Student: What surface does this minibinder cover on its target, an NADPH-dependent FMN reductase?

Tutor: A mostly helical one, where a patch of leucines lies alongside aspartates, an arginine and other polar residues. The 67-residue binder meets it with its second and third helices.

Student: Here is the target sequence: MSVLLIAASPSVHSRSGALLSAAAQRLHHHGLPTRTLKLRDLPAQALLHADIGDATLREALASVAEAKTIVIATPIYKAAYSGLLKVFLDLLPQDGLAGKTVWTLATGGSLAHLLALDYGLLPVLSALGARSHIDGVYASDAQIAKDAAGEYRVGDDIASRLLVGASQVIDRVPAPERAAPVARPALVL

And here is the starting binder: GVAAMRRDVERLFARYGDNPRIRARYDQFREVLEASGGGSDPISQAALRVLYDKFRRAVEEERRRRQ

The predicted pose of the binder on its target:
Amino acid sequence: MSVLLIAASPSVHSRSGALLSAAAQRLHHHGLPTRTLKLRDLPAQALLHADIGDATLREALASVAEAKTIVIATPIYKAAYSGLLKVFLDLLPQDGLAGKTVWTLATGGSLAHLLALDYGLLPVLSALGARSHIDGVYASDAQIAKDAAGEYRVGDDIASRLLVGASQVIDRVPAPERAAPVARPALVL
Amino acid sequence: GVAAMRRDVERLFARYGDNPRIRARYDQFREVLEASGGGSDPISQAALRVLYDKFRRAVEEERRRRQ
Repeated sequence: MSVLLIAASPSVHSRSGALLSAAAQRLHHHGLPTRTLKLRDLPAQALLHADIGDATLREALASVAEAKTIVIATPIYKAAYSGLLKVFLDLLPQDGLAGKTVWTLATGGSLAHLLALDYGLLPVLSALGARSHIDGVYASDAQIAKDAAGEYRVGDDIASRLLVGASQVIDRVPAPERAAPVARPALVL
Repeated sequence: GVAAMRRDVERLFARYGDNPRIRARYDQFREVLEASGGGSDPISQAALRVLYDKFRRAVEEERRRRQ
């Protein structure tokens, strides 16, 4: 599998989840299949106790090891990425992101919280060996508002930035994977 | 300062703003500038500095592409 999406919100219904879904849609439009790992669905005891023998956790870690591109969407809590994300990242091998492209997406209540990506998350990803970084996208709560049906929708400016980021991802995927016929339409998200 | 960053961003955007990556960086810089009342507090100033550096990097990459 070429692209792994990591949803790092502890909440089932979240702005960072909507942001990740919008990124996935741009990638699917360009013929890149994705798989989503929802960190909130991992066994909590295994995460907190670093029980990498747990079957569900081992499968999640294997998905990271297999992926060539990692897209991470996290809420910003207390000026930082989520604690759930950090607990999961702590379980990766020391060079667990070596050779991978990483793309970070974040949501929060203040546009100044974009610093959490550059000063908080990116150093951790670099320490794990990531060297190929896509321009991250930060969206404020106002830029991802609920529509009349209660669903979070990314604003046009954010959608444009996601398209720019998706183009950078596409440029780094080897040509045979991009040229392969799509087995399923993007509608089977 | 913020005023100097703003002048430089506007000047470079006038020249390179047809590049989508540079436009995205410009828009983000402007959003934070406006939301922060012109960068009046230290946290907003730090955010603007980060965005400015990213904008400059994108411009420099485009300059090299154009030679």

How are mutations to it judged?

Tutor: Each is compared with the baseline, the best design so far. The structures and the changes in binding are all computed, not measured.

At the start, binder helix 3 rests Ala47, Val50 and Leu51 on the patch around target Leu114 and Leu115, and its Lys54 forms a salt bridge with target Asp118. On binder helix 2, Arg21 and Arg25 pair with target Asp135, and Glu31 with target Arg161.

Student: The first step is Pro20Ser, in binder helix 2. What happens?

Tutor: It ranks far worse. The proline only grazes target Val164, yet with serine the binder can no longer be placed on the target with confidence. So slight a contact doesn't explain the loss; perhaps the small polar residue unsettles this part of the helix. The starting design remains the baseline.

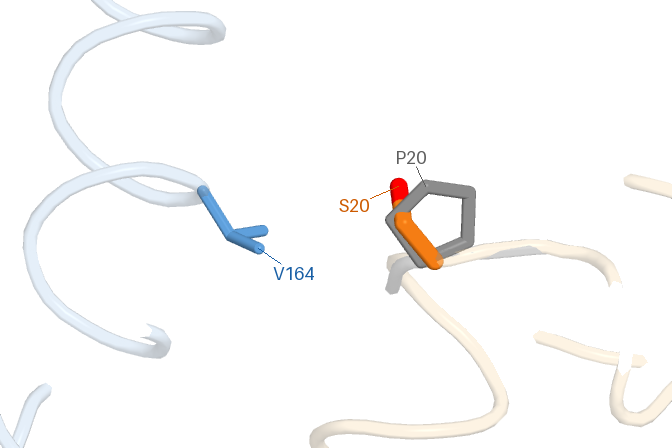
Pro20Ser overlaid on the earlier design's pose near target Val164, with the old side chain gray, the new one orange and the target's residues blue. Only one of the repeated predictions is pictured each time, with dashes for its possible hydrogen bonds; only those that persist from model to model count as bonds in the text.

Student: What about Val50Leu, in helix 3?

Tutor: It is predicted to stabilize the complex and becomes the baseline. Valine lies against target Leu115, Asp118 and Tyr119. Leucine keeps Leu115 and Asp118 but gives up Tyr119, and binder Val32 loses touch with target Leu111. The contacts alone don't account for the gain, though the longer side chain may fit more snugly, and leucine generally suits a helix better than valine does.

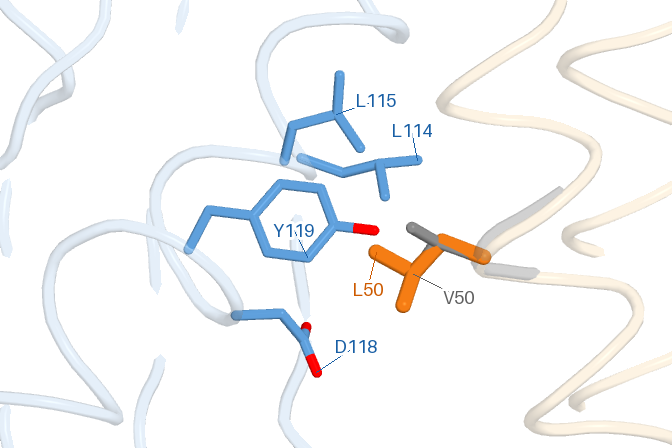
Val50Leu with target Leu114, Leu115, Asp118 and Tyr119.

Student: With Leu50 carried forward, how does Pro20Trp fare?

Tutor: It ranks far worse and is dropped. Where proline skims target Val164, tryptophan presses against Leu163, Val164 and Ser167. Binder Arg21 trades its salt bridge with target Asp135 for a hydrogen bond to target Ser167, while binder Lys54 gains a bridge to Asp135. The bulky ring seems to force a rearrangement that costs more than the added contact returns.

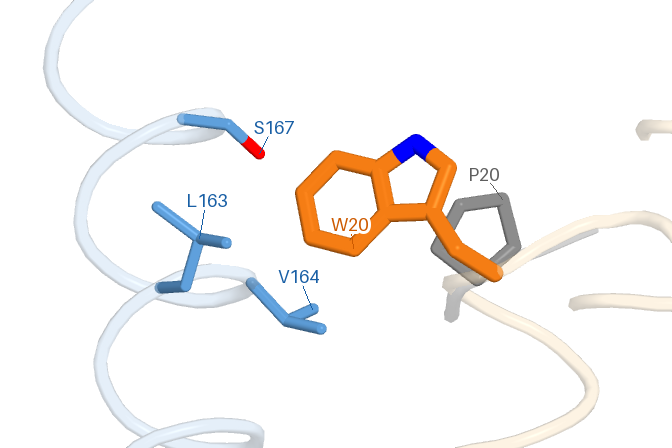
Pro20Trp with target Leu163, Val164 and Ser167.

Student: And Ala46Phe?

Tutor: This is predicted to destabilize the complex greatly, so alanine stays. Binder Ala46 only brushes target Leu115, and the phenylalanine variant has no reliable modelled position on the target. There is probably too little room there for an aromatic ring.

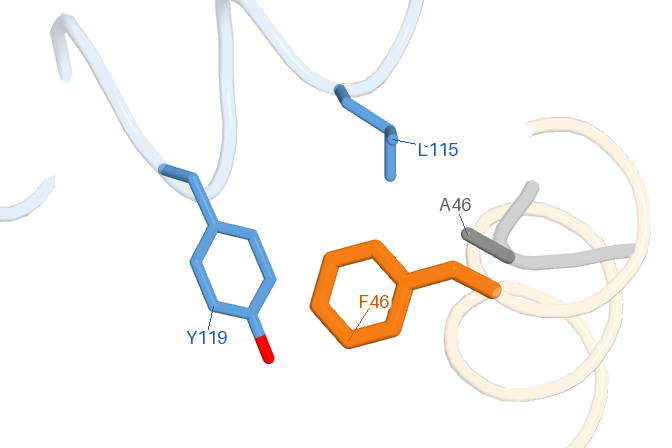
Ala46Phe with target Leu115 and Tyr119.

Student: What does Leu51Lys do?

Tutor: It ranks far worse and is set aside. Binder Leu51 sits against target Leu114, and with lysine the way the proteins meet becomes uncertain. A likely reason is that burying a charge against leucine strips away its water and offers nothing in exchange.

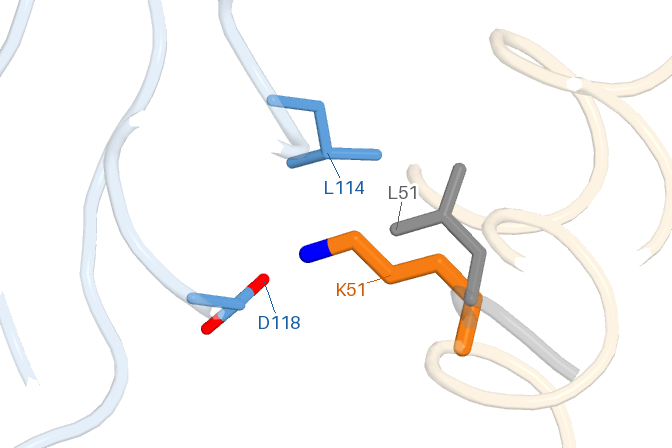
Leu51Lys with target Leu114 and Asp118.

Student: Back on helix 2, how about Arg21Tyr?

Tutor: That ranks worse, and arginine is retained. Tyrosine keeps the contact with target Val164 and adds Gln168, but cannot reproduce the salt bridge to target Asp135. Elsewhere, binder Ala47 reaches target Leu114 and binder Lys54 pairs with Asp135. These gains apparently fail to replace the arginine's charge pair, which Pro20Trp also loses.

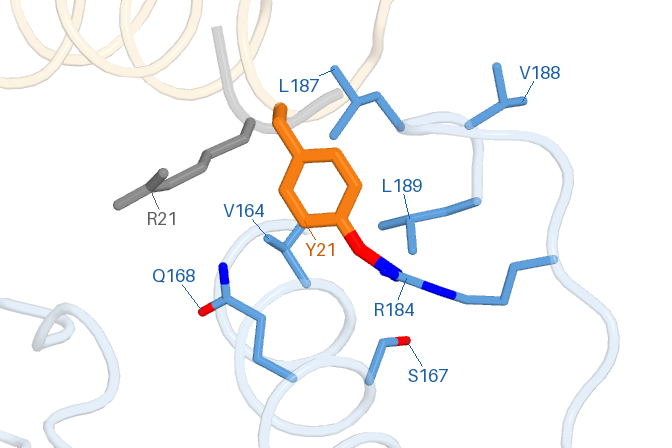
Arg21Tyr with nearby target residues, including Val164, Ser167 and Gln168.

Student: What comes of Arg25His?

Tutor: It ranks better, so His25 joins Leu50 in the baseline. The arginine lies against target Asp135 and forms a salt bridge with it; histidine stays in contact and makes a hydrogen bond instead. Since binder Arg21 already pairs with that aspartate, a compact ring may serve better here than another long, flexible cation.

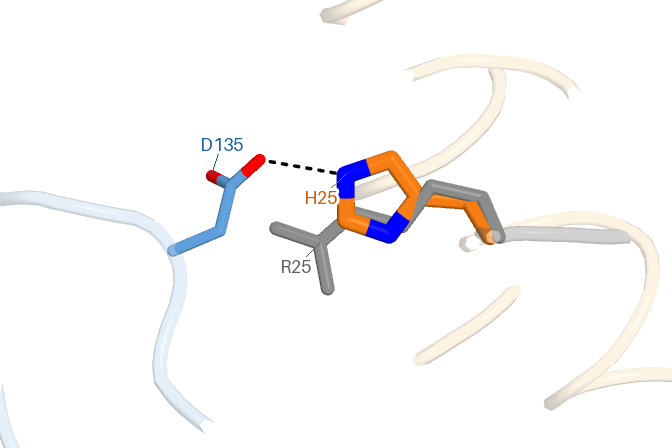
Arg25His with target Asp135.

Student: And Lys54Leu, on helix 3?

Tutor: It is predicted to destabilize the complex severely, and lysine stays. The mutation removes the salt bridge to target Asp118, and no trustworthy arrangement of the complex emerges. That suggests this acidic spot beside the leucine patch needs a charged partner, which leucine cannot be.

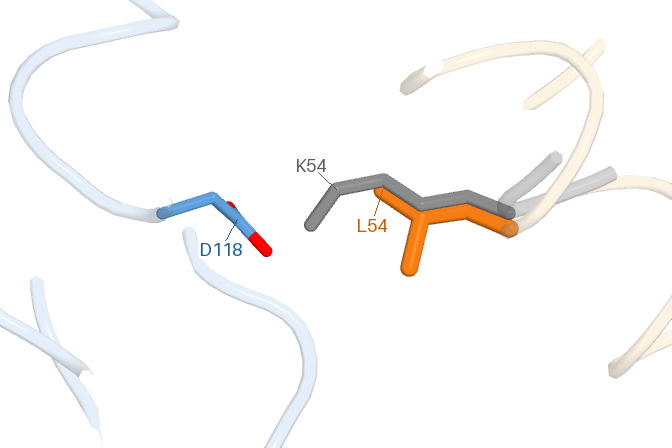
Lys54Leu with target Asp118.

Student: How does the step to Ala47Leu turn out?

Tutor: It ranks worse and isn't kept. Alanine contacts target Leu115, whereas leucine reaches both Leu114 and Leu115, and binder Gln28 also comes against target Leu114. Added hydrophobic contact would usually help, so the contacts don't explain this. Possibly the small alanine lets the helix settle against the patch with less strain.

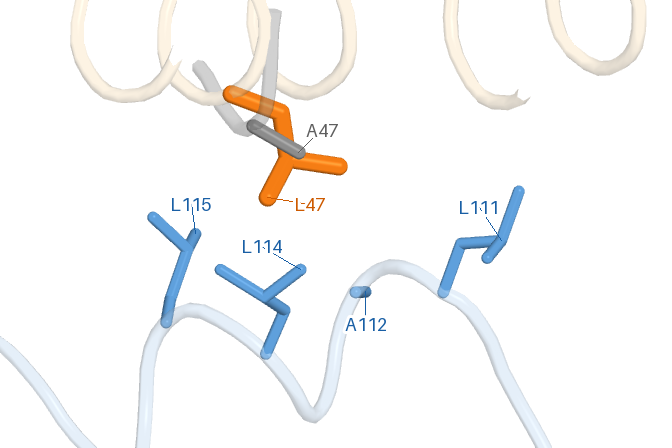
Ala47Leu with target Leu111, Ala112, Leu114 and Leu115.

Student: What about Ile43Val?

Tutor: It ranks about the same, leaving the baseline as it is. Both side chains make only glancing contact with target Ala112 and Leu115, so trimming a methyl group presumably removes little that matters.

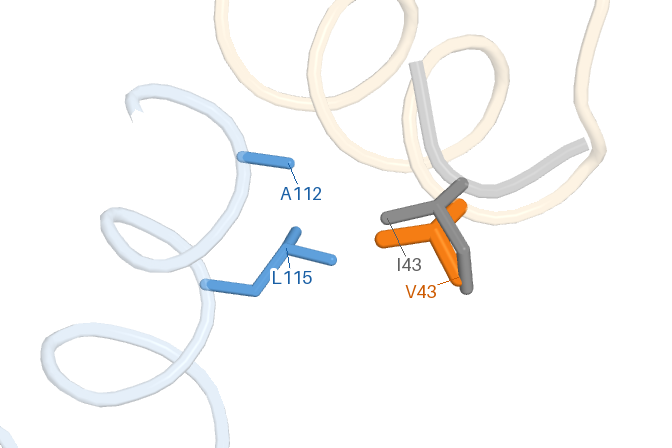
Ile43Val with target Ala112 and Leu115.

Student: What happens with His25Phe?

Tutor: The mutation is predicted to stabilize the complex, and the baseline now carries Phe25 with Leu50. Phenylalanine gives up histidine's hydrogen bond to target Asp135 but still lies against that residue, and binder Ala46 now settles onto target Leu115. Taken together, arginine, histidine and phenylalanine suggest that a ring's fit matters more at this position than a polar bond, even beside an aspartate.

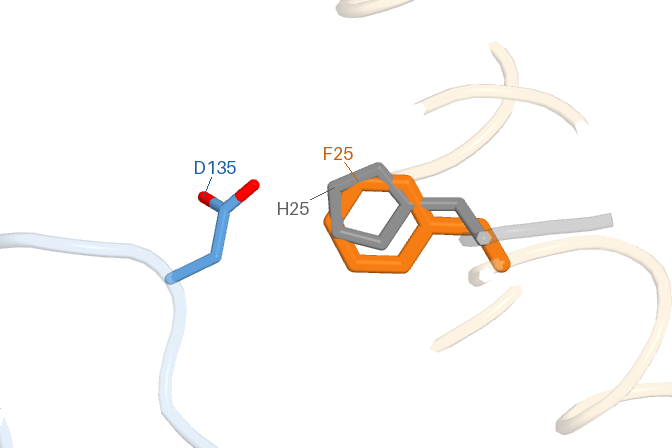
His25Phe with target Asp135.

Student: And Ala3Glu, in helix 1?

Tutor: Predicted stability is essentially unchanged, and the mutation is not carried forward. Neither residue makes lasting contact with the target, so the new charge probably has nothing there to act on.

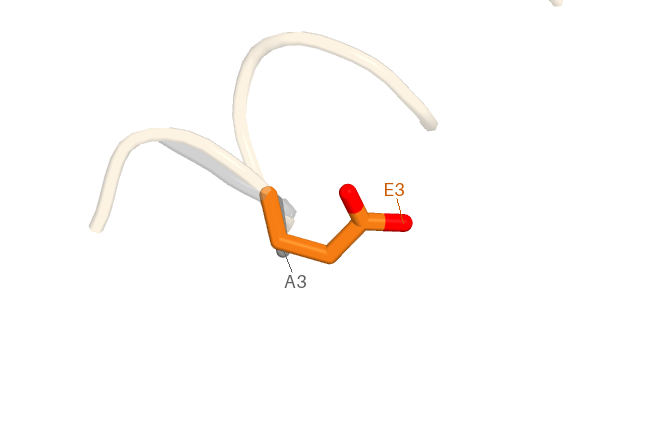
Ala3Glu, with no target residue near enough to be drawn.

Student: How does Ile43Lys compare with the baseline?

Tutor: It ranks about level, so isoleucine stays. Lysine leans on target Ala112, replacing light contact with Ala112 and Leu115. Compare Leu51Lys: binder position 43 probably lies at the rim of the interface, where a charged tip can remain in water.

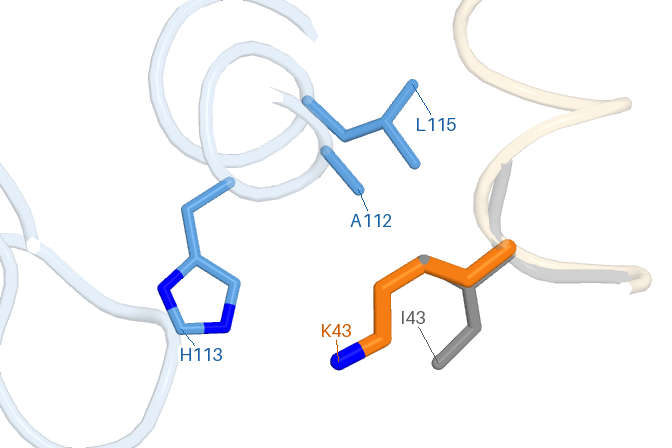
Ile43Lys with target Ala112, His113 and Leu115.

Student: What about Ile43Leu?

Tutor: The ranking hardly moves, and the baseline holds. Leucine sits more fully against target Ala112 and Leu115 than isoleucine does, with no predicted benefit. With valine, lysine and leucine all tolerated, this position appears to contribute little.

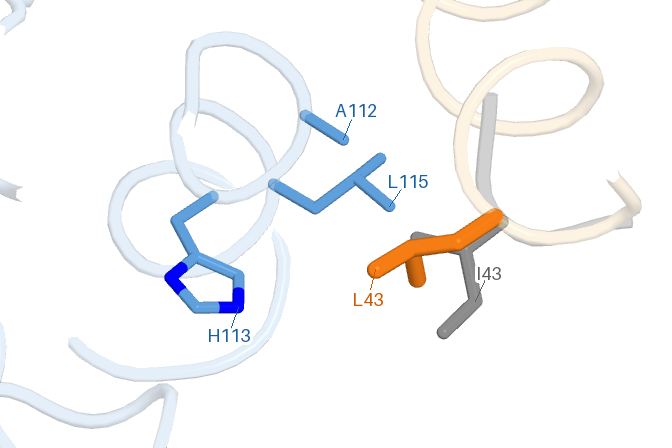
Ile43Leu with target Ala112, His113 and Leu115.

Student: And Pro20Ala?

Tutor: It ranks about the same, so proline remains. Like proline, alanine just grazes target Val164. The proline ring therefore seems dispensable, and the position may simply prefer something small and nonpolar to polar serine or bulky tryptophan. That reading is tentative, because each of those mutations is made on a different baseline.

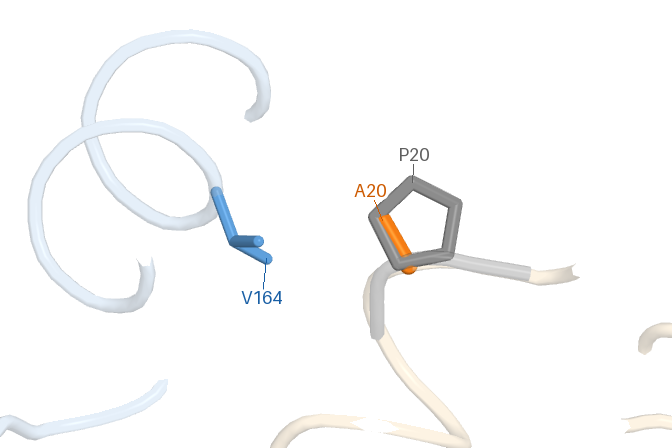
Pro20Ala with target Val164.

Student: Which design comes out best overall?

Tutor: The one carrying Arg25Phe + Val50Leu, with position 25 reached by way of histidine. It ranks far better than the start, and its interface is predicted with confidence.

Its sequence is: GVAAMRRDVERLFARYGDNPRIRAFYDQFREVLEASGGGSDPISQAALRLLYDKFRRAVEEERRRRQ

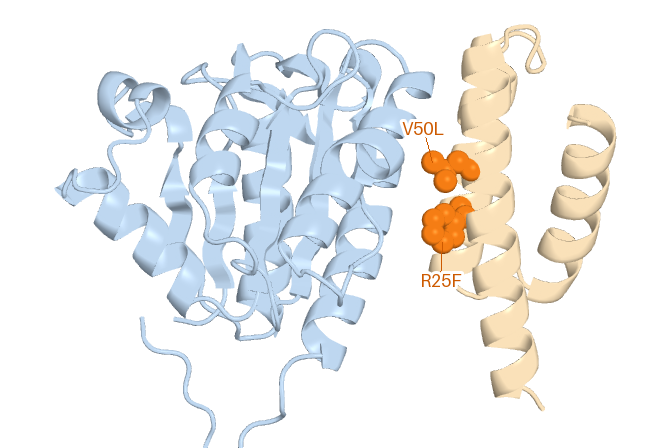
The whole final complex, with the target pale blue, the binder pale orange and the side chains changed by Arg25Phe + Val50Leu as orange spheres.

Student: So what does this target want from a binder?

Tutor: The predictions favor a closely fitted nonpolar face on binder helix 3, covering target Leu114 and Leu115. That means leucines at binder positions 50 and 51, and small alanines at 46 and 47.

Around that face they favor complementary charges: binder Lys54 for target Asp118, and binder Arg21 for target Asp135. At binder position 25, also against Asp135, phenylalanine does best of the residues tried. Binder Gln28 and Glu31 meet target Arg161, and Glu31 hydrogen bonds to target Gln143, though no step tests them. Binder Asp27 and Glu31 also sit near the like charge of target Asp157, at an unknown cost.

Binder positions 3 and 43 accept the substitutions tried without gaining from them. The predictions argue against bulk at binder positions 46 and 47, lysine at 51, serine or tryptophan at 20, and giving up the salt bridges at 21 and 54, even when a mutation brings new contacts in return.